# Side-chain swaps in a nanobody against a Rhodococcus ruber DUF7352 domain-containing protein

Target sequence: MTRRVLRCTIAIDDYNTVTLPDDAKIVHTAPCRIQPNERIDIWYETSSPTQRLWTRIHVEGTGHPIAESTTHIGTVVCPNGLVWHLYLDNDPEESR

Starting nanobody, numbered sequentially rather than by an antibody scheme: EVQLVESGGGLVQAGGSLRLSCVASGITFDDYFMAWYRQPPGNERDWVATILGGDTNYADSVKGRFTVSRDNAKNTLYLQMNSLEPEDTATYYCWDNGYDIWGQGTLVTVSS

A model of the two together, with the target as the first chain:
Amino acid sequence: MTRRVLRCTIAIDDYNTVTLPDDAKIVHTAPCRIQPNERIDIWYETSSPTQRLWTRIHVEGTGHPIAESTTHIGTVVCPNGLVWHLYLDNDPEESR
Amino acid sequence: EVQLVESGGGLVQAGGSLRLSCVASGITFDDYFMAWYRQPPGNERDWVATILGGDTNYADSVKGRFTVSRDNAKNTLYLQMNSLEPEDTATYYCWDNGYDIWGQGTLVTVSS
Repeated sequence: MTRRVLRCTIAIDDYNTVTLPDDAKIVHTAPCRIQPNERIDIWYETSSPTQRLWTRIHVEGTGHPIAESTTHIGTVVCPNGLVWHLYLDNDPEESR
Repeated sequence: EVQLVESGGGLVQAGGSLRLSCVASGITFDDYFMAWYRQPPGNERDWVATILGGDTNYADSVKGRFTVSRDNAKNTLYLQMNSLEPEDTATYYCWDNGYDIWGQGTLVTVSS
């Protein structure tokens, strides 16, 4: 199957549930191109883009507690100067 | 394999209305983040409207006149343009966030 990089976008918010392919590998994060102080872009590699699972992504400020059983996927500095650390729940790795 | 095709552009008098369509092919129906941009003659491409899930956002210059919507069954993004002004004259482009691709554009000309 053809491997490609796709993008999804999340809000900078306590509740971030997205669908990702079960083979997704996060390769980059950055402030959203359109709303860079309110949203974050996430790039992932996949060869199976239609087989998706619900996934939670945590957005944490510096110094905030980090939930157990999560993996860091990126840190972004937004144009307003705020810094957000992104953590992926380990469920996508379990569903492979 | 993944393609966006805009249609619905044309010549319209100021004050008139048009509805643009963007049909996506090769994309699964659940791509939730799309946008409309426009390129006025001799100018750069400008953002017009965004749909992300159920959320819509608009450039100040089109608020209250333009409405973006999506028909998931038809895999089609729409832009309803009302109260058109000559300044709305541009080639309008559909954009998909997930694949980061553009359509070929559809020309809208608003005459006074």

All structures and outcomes here were computed, and none was confirmed by experiment.

## Candidate 1

Asparagine in place of Gly98 and tryptophan in place of Tyr99, both in the nanobody's CDR3 loop, were predicted to enhance affinity over the starting design. Asn98 kept glycine's backbone hydrogen bond with target Arg7 and added bonds to the Arg7 backbone, Tyr44 and Arg52. Tyr99 had rested on target Leu6, while the broader tryptophan also covered Arg4 and Pro49. Either gain could have helped, and both swaps were carried forward.

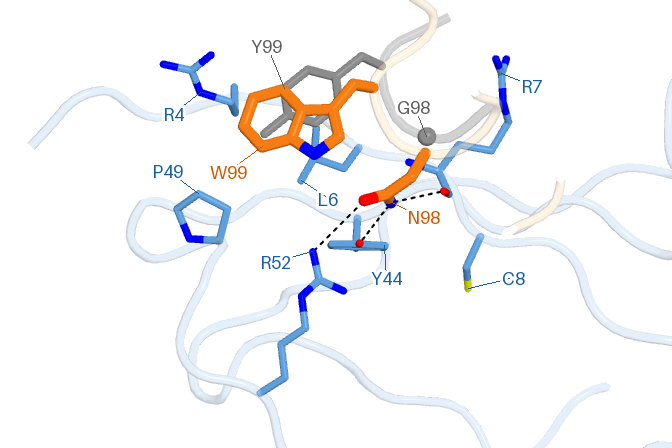
Asn98 and Trp99 near target Arg7, Leu6 and Tyr44, with old side chains gray, new ones orange and target residues blue. In every panel, a dashed line is a polar contact in that particular model; the text follows the consensus of the predictions, so the two can differ.

## Candidate 2

According to the prediction, leucine in place of Tyr32 (CDR1) with arginine in place of Leu52 (CDR2) bound worse than the best design so far. Position 32 lost only a faint contact. Arg52 hydrogen-bonded to the backbone of target Thr9, but put a positive charge beside target Arg39, where leucine had packed. The nanobody's Asp55 also lost its salt bridge to Arg39. Repulsion was a plausible cause, and the pair was dropped.

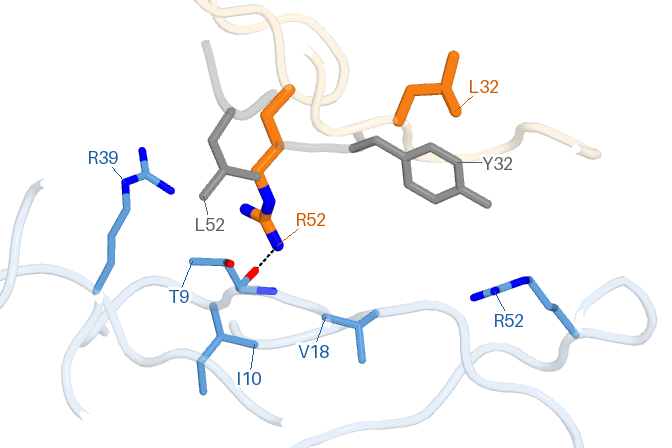
Nanobody Leu32 and Arg52 with target Thr9, Arg39 and Arg52.

## Candidate 3

Serine in place of Asn57, in CDR2, brought no real departure in predicted affinity from the best design so far. Serine kept the hydrogen bond to target Gln35 without asparagine's packing against it, suggesting that this packing mattered little. Asn57 stayed.

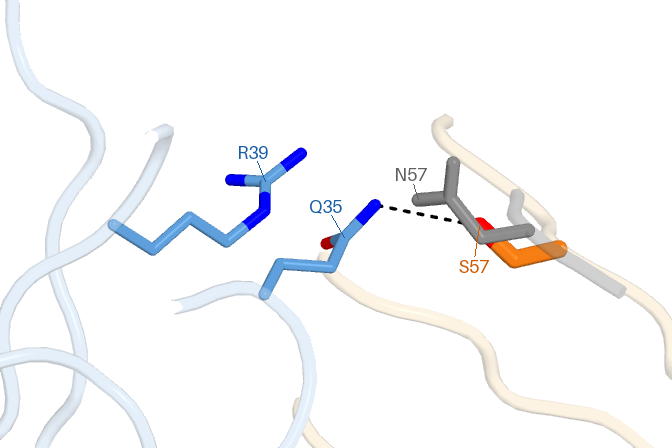
Ser57 near target Gln35 and Arg39.

## Candidate 4

With tryptophan in place of Asn97, serine in place of Asn98 and glutamate in place of Asp100, predicted binding was far lower than for the best design so far. No reliable complex emerged. All three original residues had engaged target Arg7, and Asn97 had also hydrogen-bonded to Thr9 and Arg33. The swaps probably disrupted this closely fitted polar network, and were discarded.

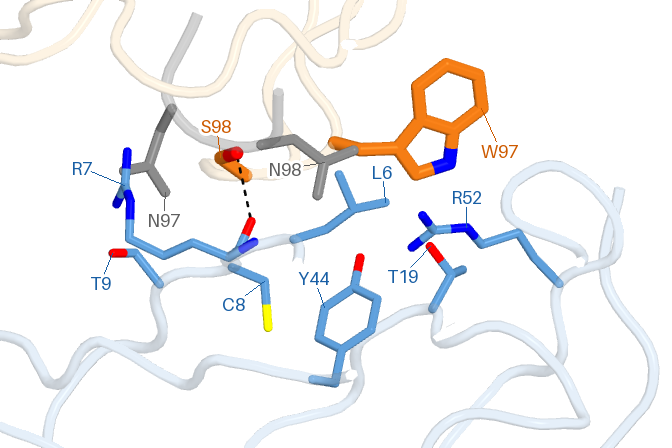
Trp97 and Ser98 with target Arg7, Thr9 and Tyr44.

## Candidate 5

Glutamate in place of Asp30 and tyrosine in place of Asp100 put the candidate far below the best design so far in the prediction. Its placement on the target was uncertain. Asp30 had only grazed target Trp54, whereas Asp100 had formed a salt bridge with Arg7, which neutral tyrosine cannot do. That made position 100 the likelier culprit. Neither swap was kept.

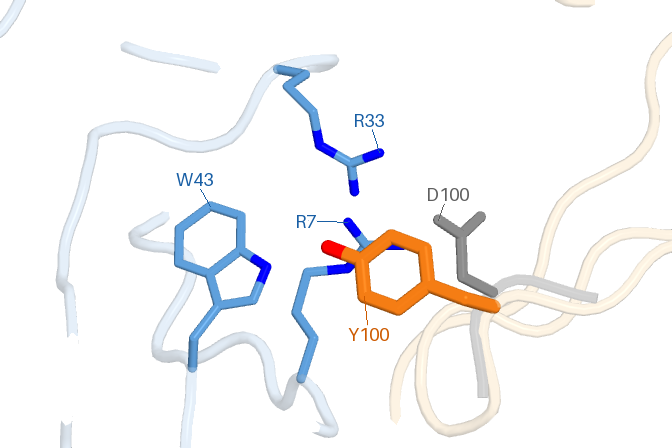
Tyr100 with target Arg7 and Arg33, the variant overlaid on the earlier design's pose.

## Candidate 6

Against the best design so far, lysine in place of Tyr32, proline in place of Phe33 and valine in place of Thr50 sharply lowered predicted affinity. No dependable binding mode was found. Tyr32 had been marginal, but Phe33 had lain against target Thr9, Cys32 and Ile34, and the nanobody's Thr50 against Ile34. Proline removes the aromatic ring and constrains the backbone, either of which might have hurt. The swaps were dropped.

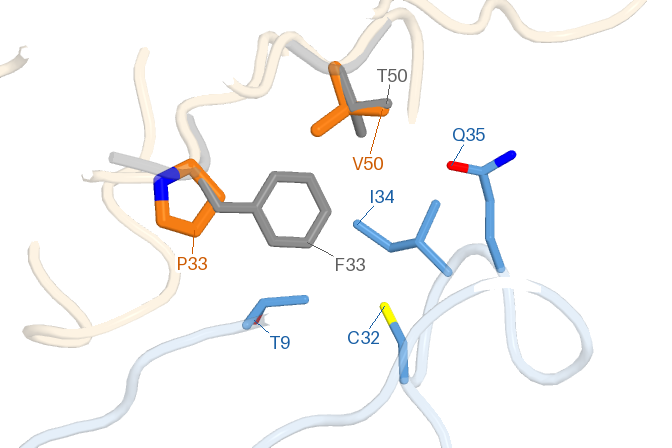
Pro33 and Val50 with target Thr9, Cys32 and Ile34, overlaid on the earlier design's pose.

## Candidate 7

Histidine in place of Tyr32, aspartate in place of Asn57 and tyrosine in place of Trp99 were predicted to reduce affinity greatly relative to the best design so far. The nanobody shifted. His32 made no lasting contact, Asp57 still bonded to target Gln35, and Tyr99 reached only Leu6. Leu52 left target Arg39, and Asn98 lost its bonds to target Tyr44 and Arg52. No single swap could be blamed, and none was retained.

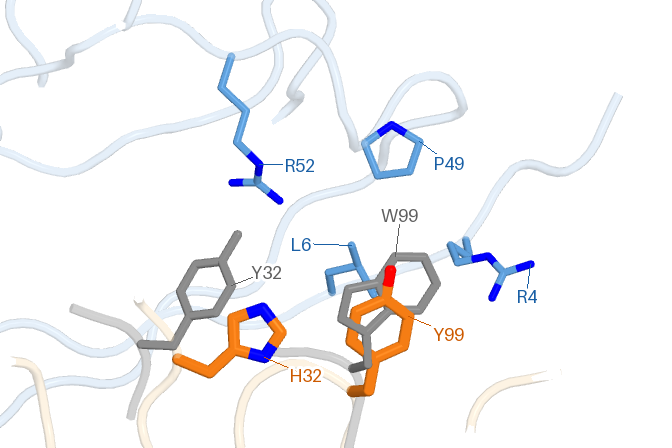
Tyr99 and His32 with target Arg4, Leu6, Pro49 and Arg52.

## Candidate 8

According to the prediction, arginine in place of Asn57 bound better than the best design so far. It exchanged the contacts with target Gln35 for a salt bridge to Glu38, while the nanobody's Thr50 picked up a hydrogen bond to Gln35. These gains apparently outweighed the like charge of nearby target Arg39. Arg57 was carried forward.

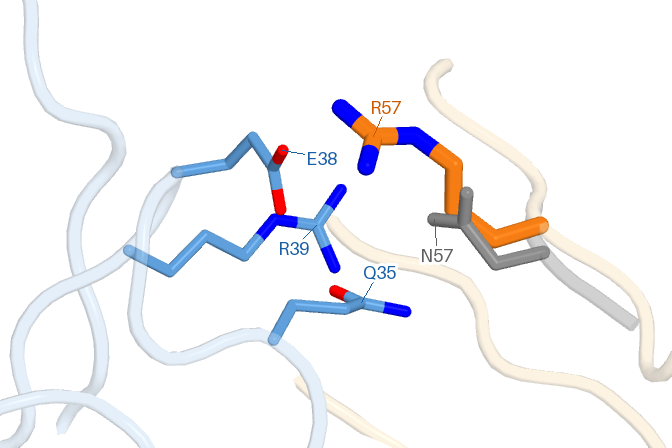
Arg57 among target Gln35, Glu38 and Arg39.

## Candidate 9

Aspartate in place of Thr50, alanine in place of Asp55 and glutamine in place of Asn97 brought a steep decline in predicted affinity from the best design so far. The complex could not be modelled reliably. The swaps put a charge where threonine had met hydrophobic target Ile34, removed the acid paired with Arg39, and lengthened the amide that had bonded to Arg7 and Thr9. Any of these could have been costly, and all were discarded.

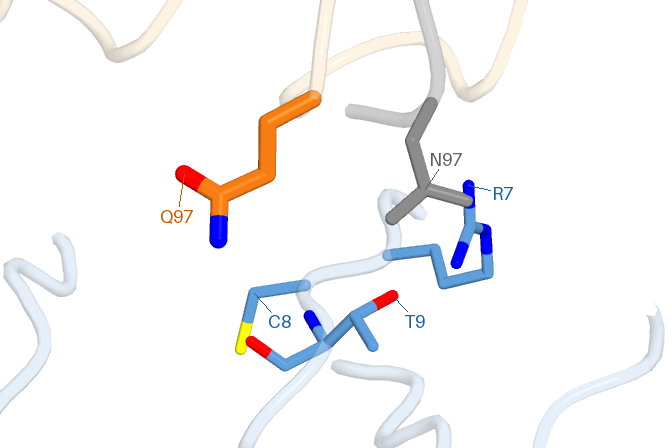
Gln97 with target Arg7, Cys8 and Thr9.

## Candidate 10

For leucine in place of Thr50, phenylalanine in place of Leu52 and serine in place of Arg57, predicted binding was higher than for the best design so far. Leu50 kept the contact with target Ile34 but could not hydrogen-bond to Gln35. Phe52 extended leucine's packing from target Arg39 to Thr9 and Ile10. Ser57 merely brushed Gln35, and the salt bridges to target Glu38 and Arg39 disappeared. Broader nonpolar contact may have more than repaid these losses. All three swaps were carried forward.

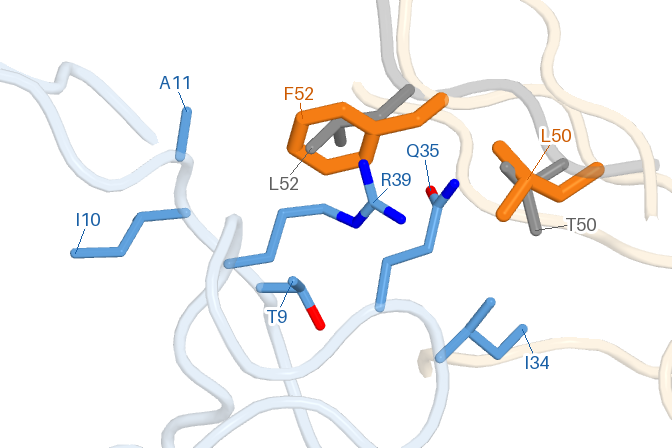
Leu50 and Phe52 with target Thr9, Ile10, Ile34 and Arg39.

## Candidate 11

The prediction placed glycine in place of Asp31, alanine in place of Asn97 and glutamate in place of Asp100 far below the best design so far. It yielded no trustworthy pose. Asp31 had rested against target Trp54. Alanine lacks the amide that bonded to target Arg7 and Thr9, and glutamate, though still acidic, may have been too long to pair with Arg7 and Arg33 as Asp100 had. The swaps were dropped.

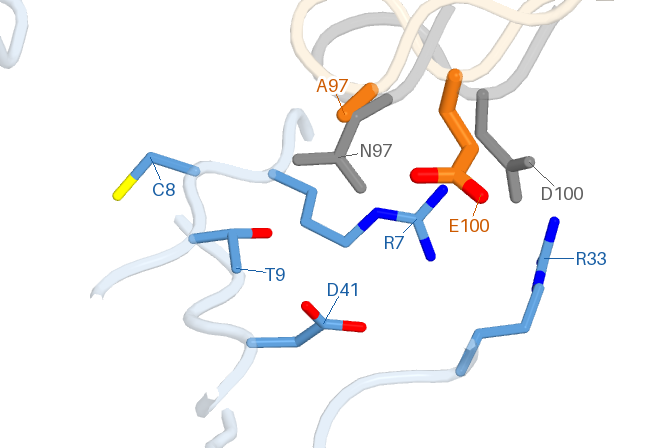
Ala97 and Glu100 with target Arg7, Thr9 and Arg33, overlaid on the earlier design's pose.

## Candidate 12

With the best design so far as the baseline, serine in place of Thr28 and glutamine in place of Asp31 raised predicted affinity. At the CDR1 edge, Ser28 skimmed target Thr50, as threonine had, and also Arg52. Gln31 gave up the contact with target Trp54 and found no steady partner. These contacts did not explain the gain, but both swaps were kept.

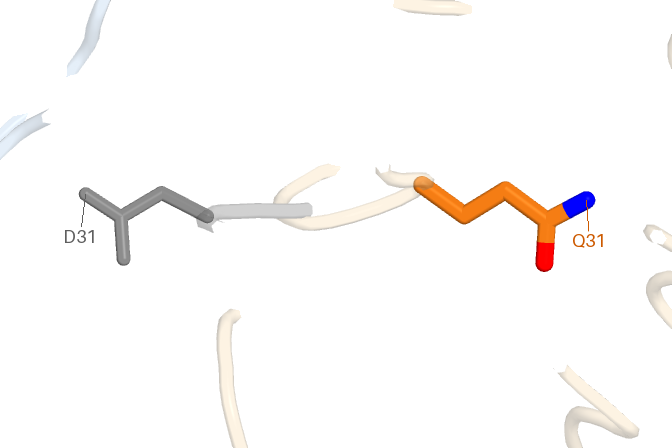
Gln31 in place of Asp31, with the old nanobody overlaid on the new pose and no target residue close enough to draw.

## Candidate 13

Valine in place of Ser28 was predicted to preserve roughly the affinity of the best design so far. Valine grazed only target Arg52, where serine had also brushed Thr50. Such a peripheral position seemed to tolerate either a polar or a nonpolar side chain. Ser28 stayed.

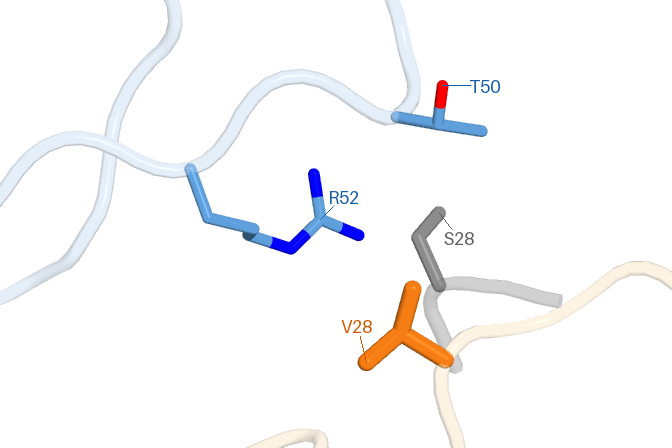
Val28 near target Thr50 and Arg52.

## Candidate 14

According to the prediction, threonine in place of Phe33, aspartate in place of Leu50 and glutamine in place of Trp99 bound far worse than the best design so far. No convincing arrangement was found. Phe33 and Leu50 had both met target Ile34, and Trp99 had covered Arg4, Leu6 and Pro49. Making all three smaller or more polar probably stripped away too much hydrophobic contact. None was kept.

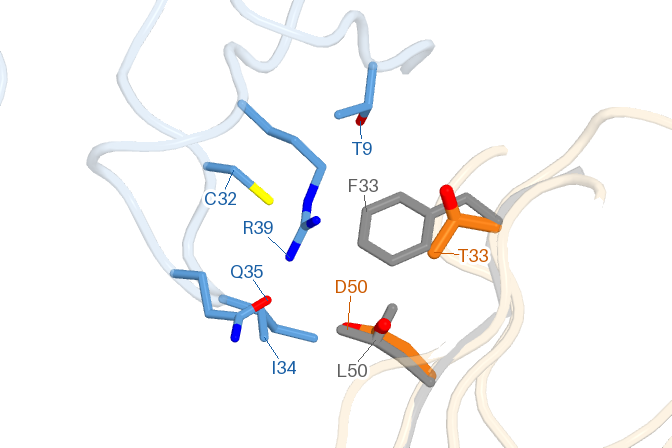
Thr33 and Asp50 with target Thr9, Cys32 and Ile34, overlaid on the earlier design's pose.

## Candidate 15

Leucine in place of Phe29, histidine in place of Phe33 and serine in place of Asp100 gave a large decline in predicted affinity from the best design so far. The pose was unreliable. Phe29 had hardly reached target Arg52, so the likelier causes were the more polar ring facing target Cys32 and Ile34 and the missing acid beside Arg7 and Arg33. The swaps were discarded.

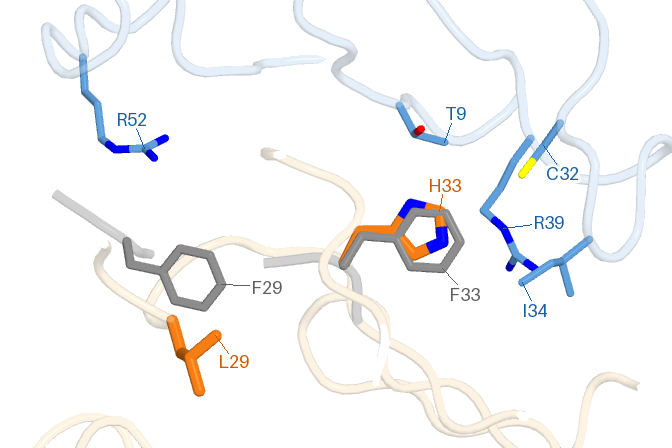
His33 and Leu29 with target Cys32, Ile34 and Arg52, overlaid on the earlier design's pose.

## Candidate 16

For glutamate in place of Tyr32 and glycine in place of Ser57, predicted binding was lower than for the best design so far. Tyr32 had lightly touched target Thr9, and Ser57 had by now settled into a hydrogen bond with Gln35. Neither replacement held a contact, which may explain the drop. Both were set aside.

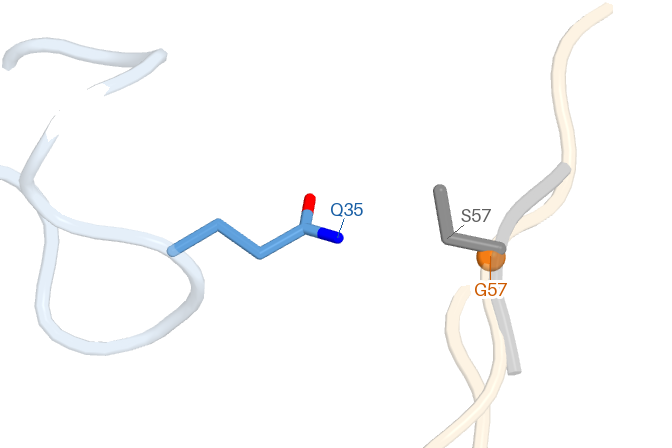
Gly57 near target Gln35.

## Candidate 17

Glutamate in place of Ser57 fell far below the best design so far in the prediction. The nanobody moved, leaving Glu57 faintly touching target Met1 and Arg4 instead of bonding to Gln35. Framework residues Tyr37 and Trp47 lost target Ile34, and Asp100 lost its salt bridge with Arg33. Repulsion from target Glu38 in the original pose would fit both the earlier gain with arginine and the loss in the aspartate-containing candidate. Ser57 stayed.

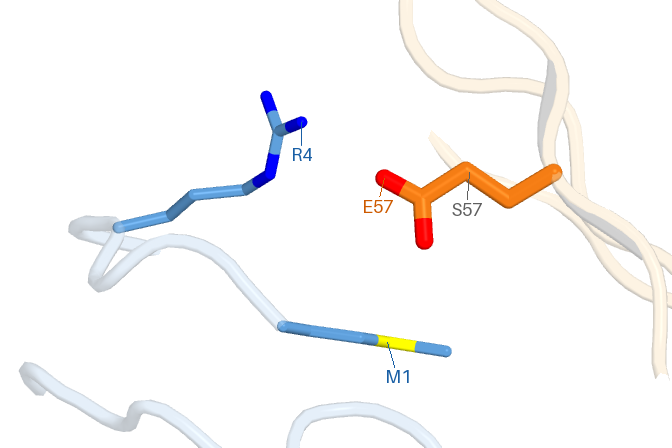
Glu57 with target Met1 and Arg4, the old nanobody overlaid on the new pose.

## Candidate 18

Against the best design so far, phenylalanine in place of Asn97 and tyrosine in place of Asn98 greatly lowered predicted affinity. No credible complex formed in the model. The bulky rings probably could not reproduce the amides' hydrogen bonds to target Arg7, Thr9, Tyr44 and Arg52. Both asparagines stayed.

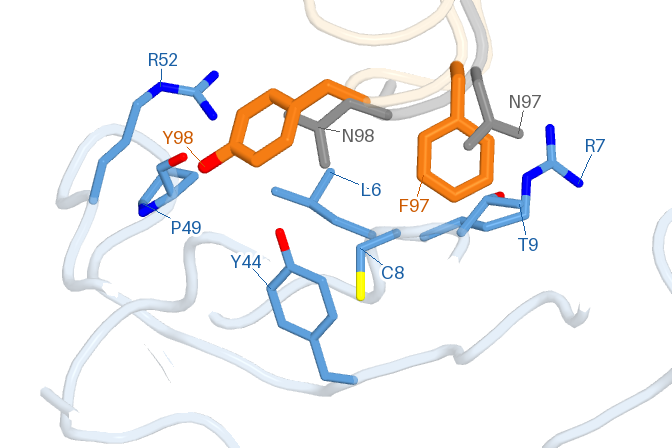
Phe97 and Tyr98 with target Arg7, Thr9 and Tyr44, overlaid on the earlier design's pose.

## Candidate 19

Tyrosine in place of Phe33 and leucine in place of Asn98 were predicted to reduce affinity sharply compared with the best design so far. Tyr33 still met target Thr9 and Cys32 but lost Ile34. Leu98 kept the backbone pairing with target Arg7 and leaned on Leu6, but lost asparagine's other hydrogen bonds. Either loss could have mattered, and neither swap was kept.

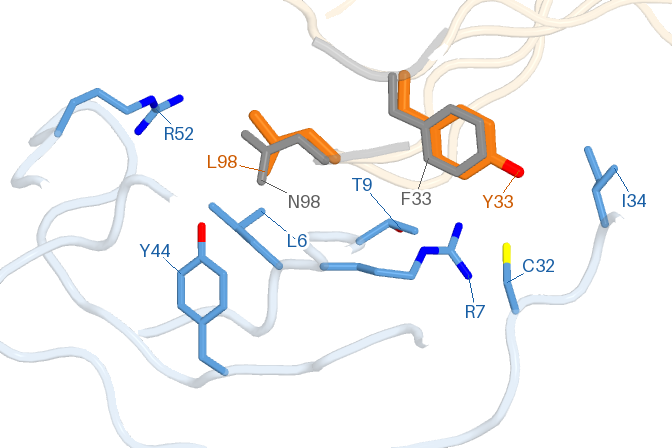
Tyr33 and Leu98 with target Leu6, Arg7, Thr9 and Ile34.

## The resulting design

Candidate 12 was the overall best, with a confidently modelled interface and far better predicted binding than the start. It carried Ser28, Gln31, Leu50, Phe52, Ser57, Asn98 and Trp99.

Final sequence: EVQLVESGGGLVQAGGSLRLSCVASGISFDQYFMAWYRQPPGNERDWVALIFGGDTSYADSVKGRFTVSRDNAKNTLYLQMNSLEPEDTATYYCWDNNWDIWGQGTLVTVSS

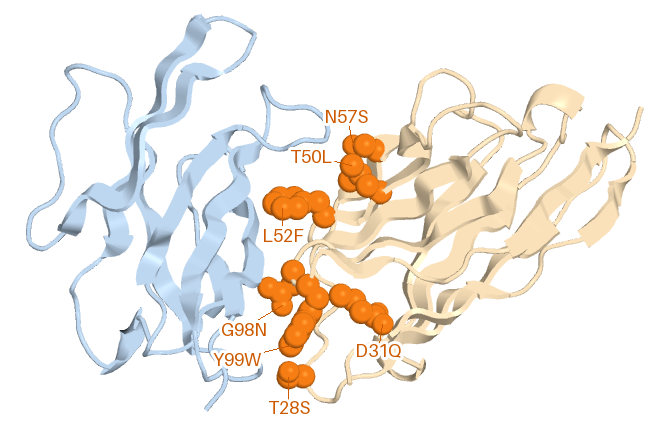
The final complex, with the target pale blue, the nanobody pale orange and changed side chains as orange spheres.

## What this target wants from a binder

The predictions favored compact polar side chains in CDR3 around target Arg7. Asn97 bonded to Arg7 and Thr9, Asn98 to the Arg7 backbone, Tyr44 and Arg52, and Asp100 paired with Arg7 and Arg33. Beside them, Trp99 supplied a broad ring over target Arg4, Leu6 and Pro49.

They also favored hydrophobic cover for target Ile34, from Phe33, Leu50 and framework Tyr37 and Trp47, with Phe52 spanning target Thr9 to Ala11 and Arg39. Position 57 accepted serine or asparagine facing target Gln35, or arginine reaching Glu38. At the edge, position 28 was tolerant, and Asp30 paired with target Arg52.

The clearest thing to avoid was an acid at position 57. Arginine at 52, aspartate at 50 and every replacement of Phe33, Asn97 or Asp100 also accompanied lower predicted affinity, though always alongside other swaps.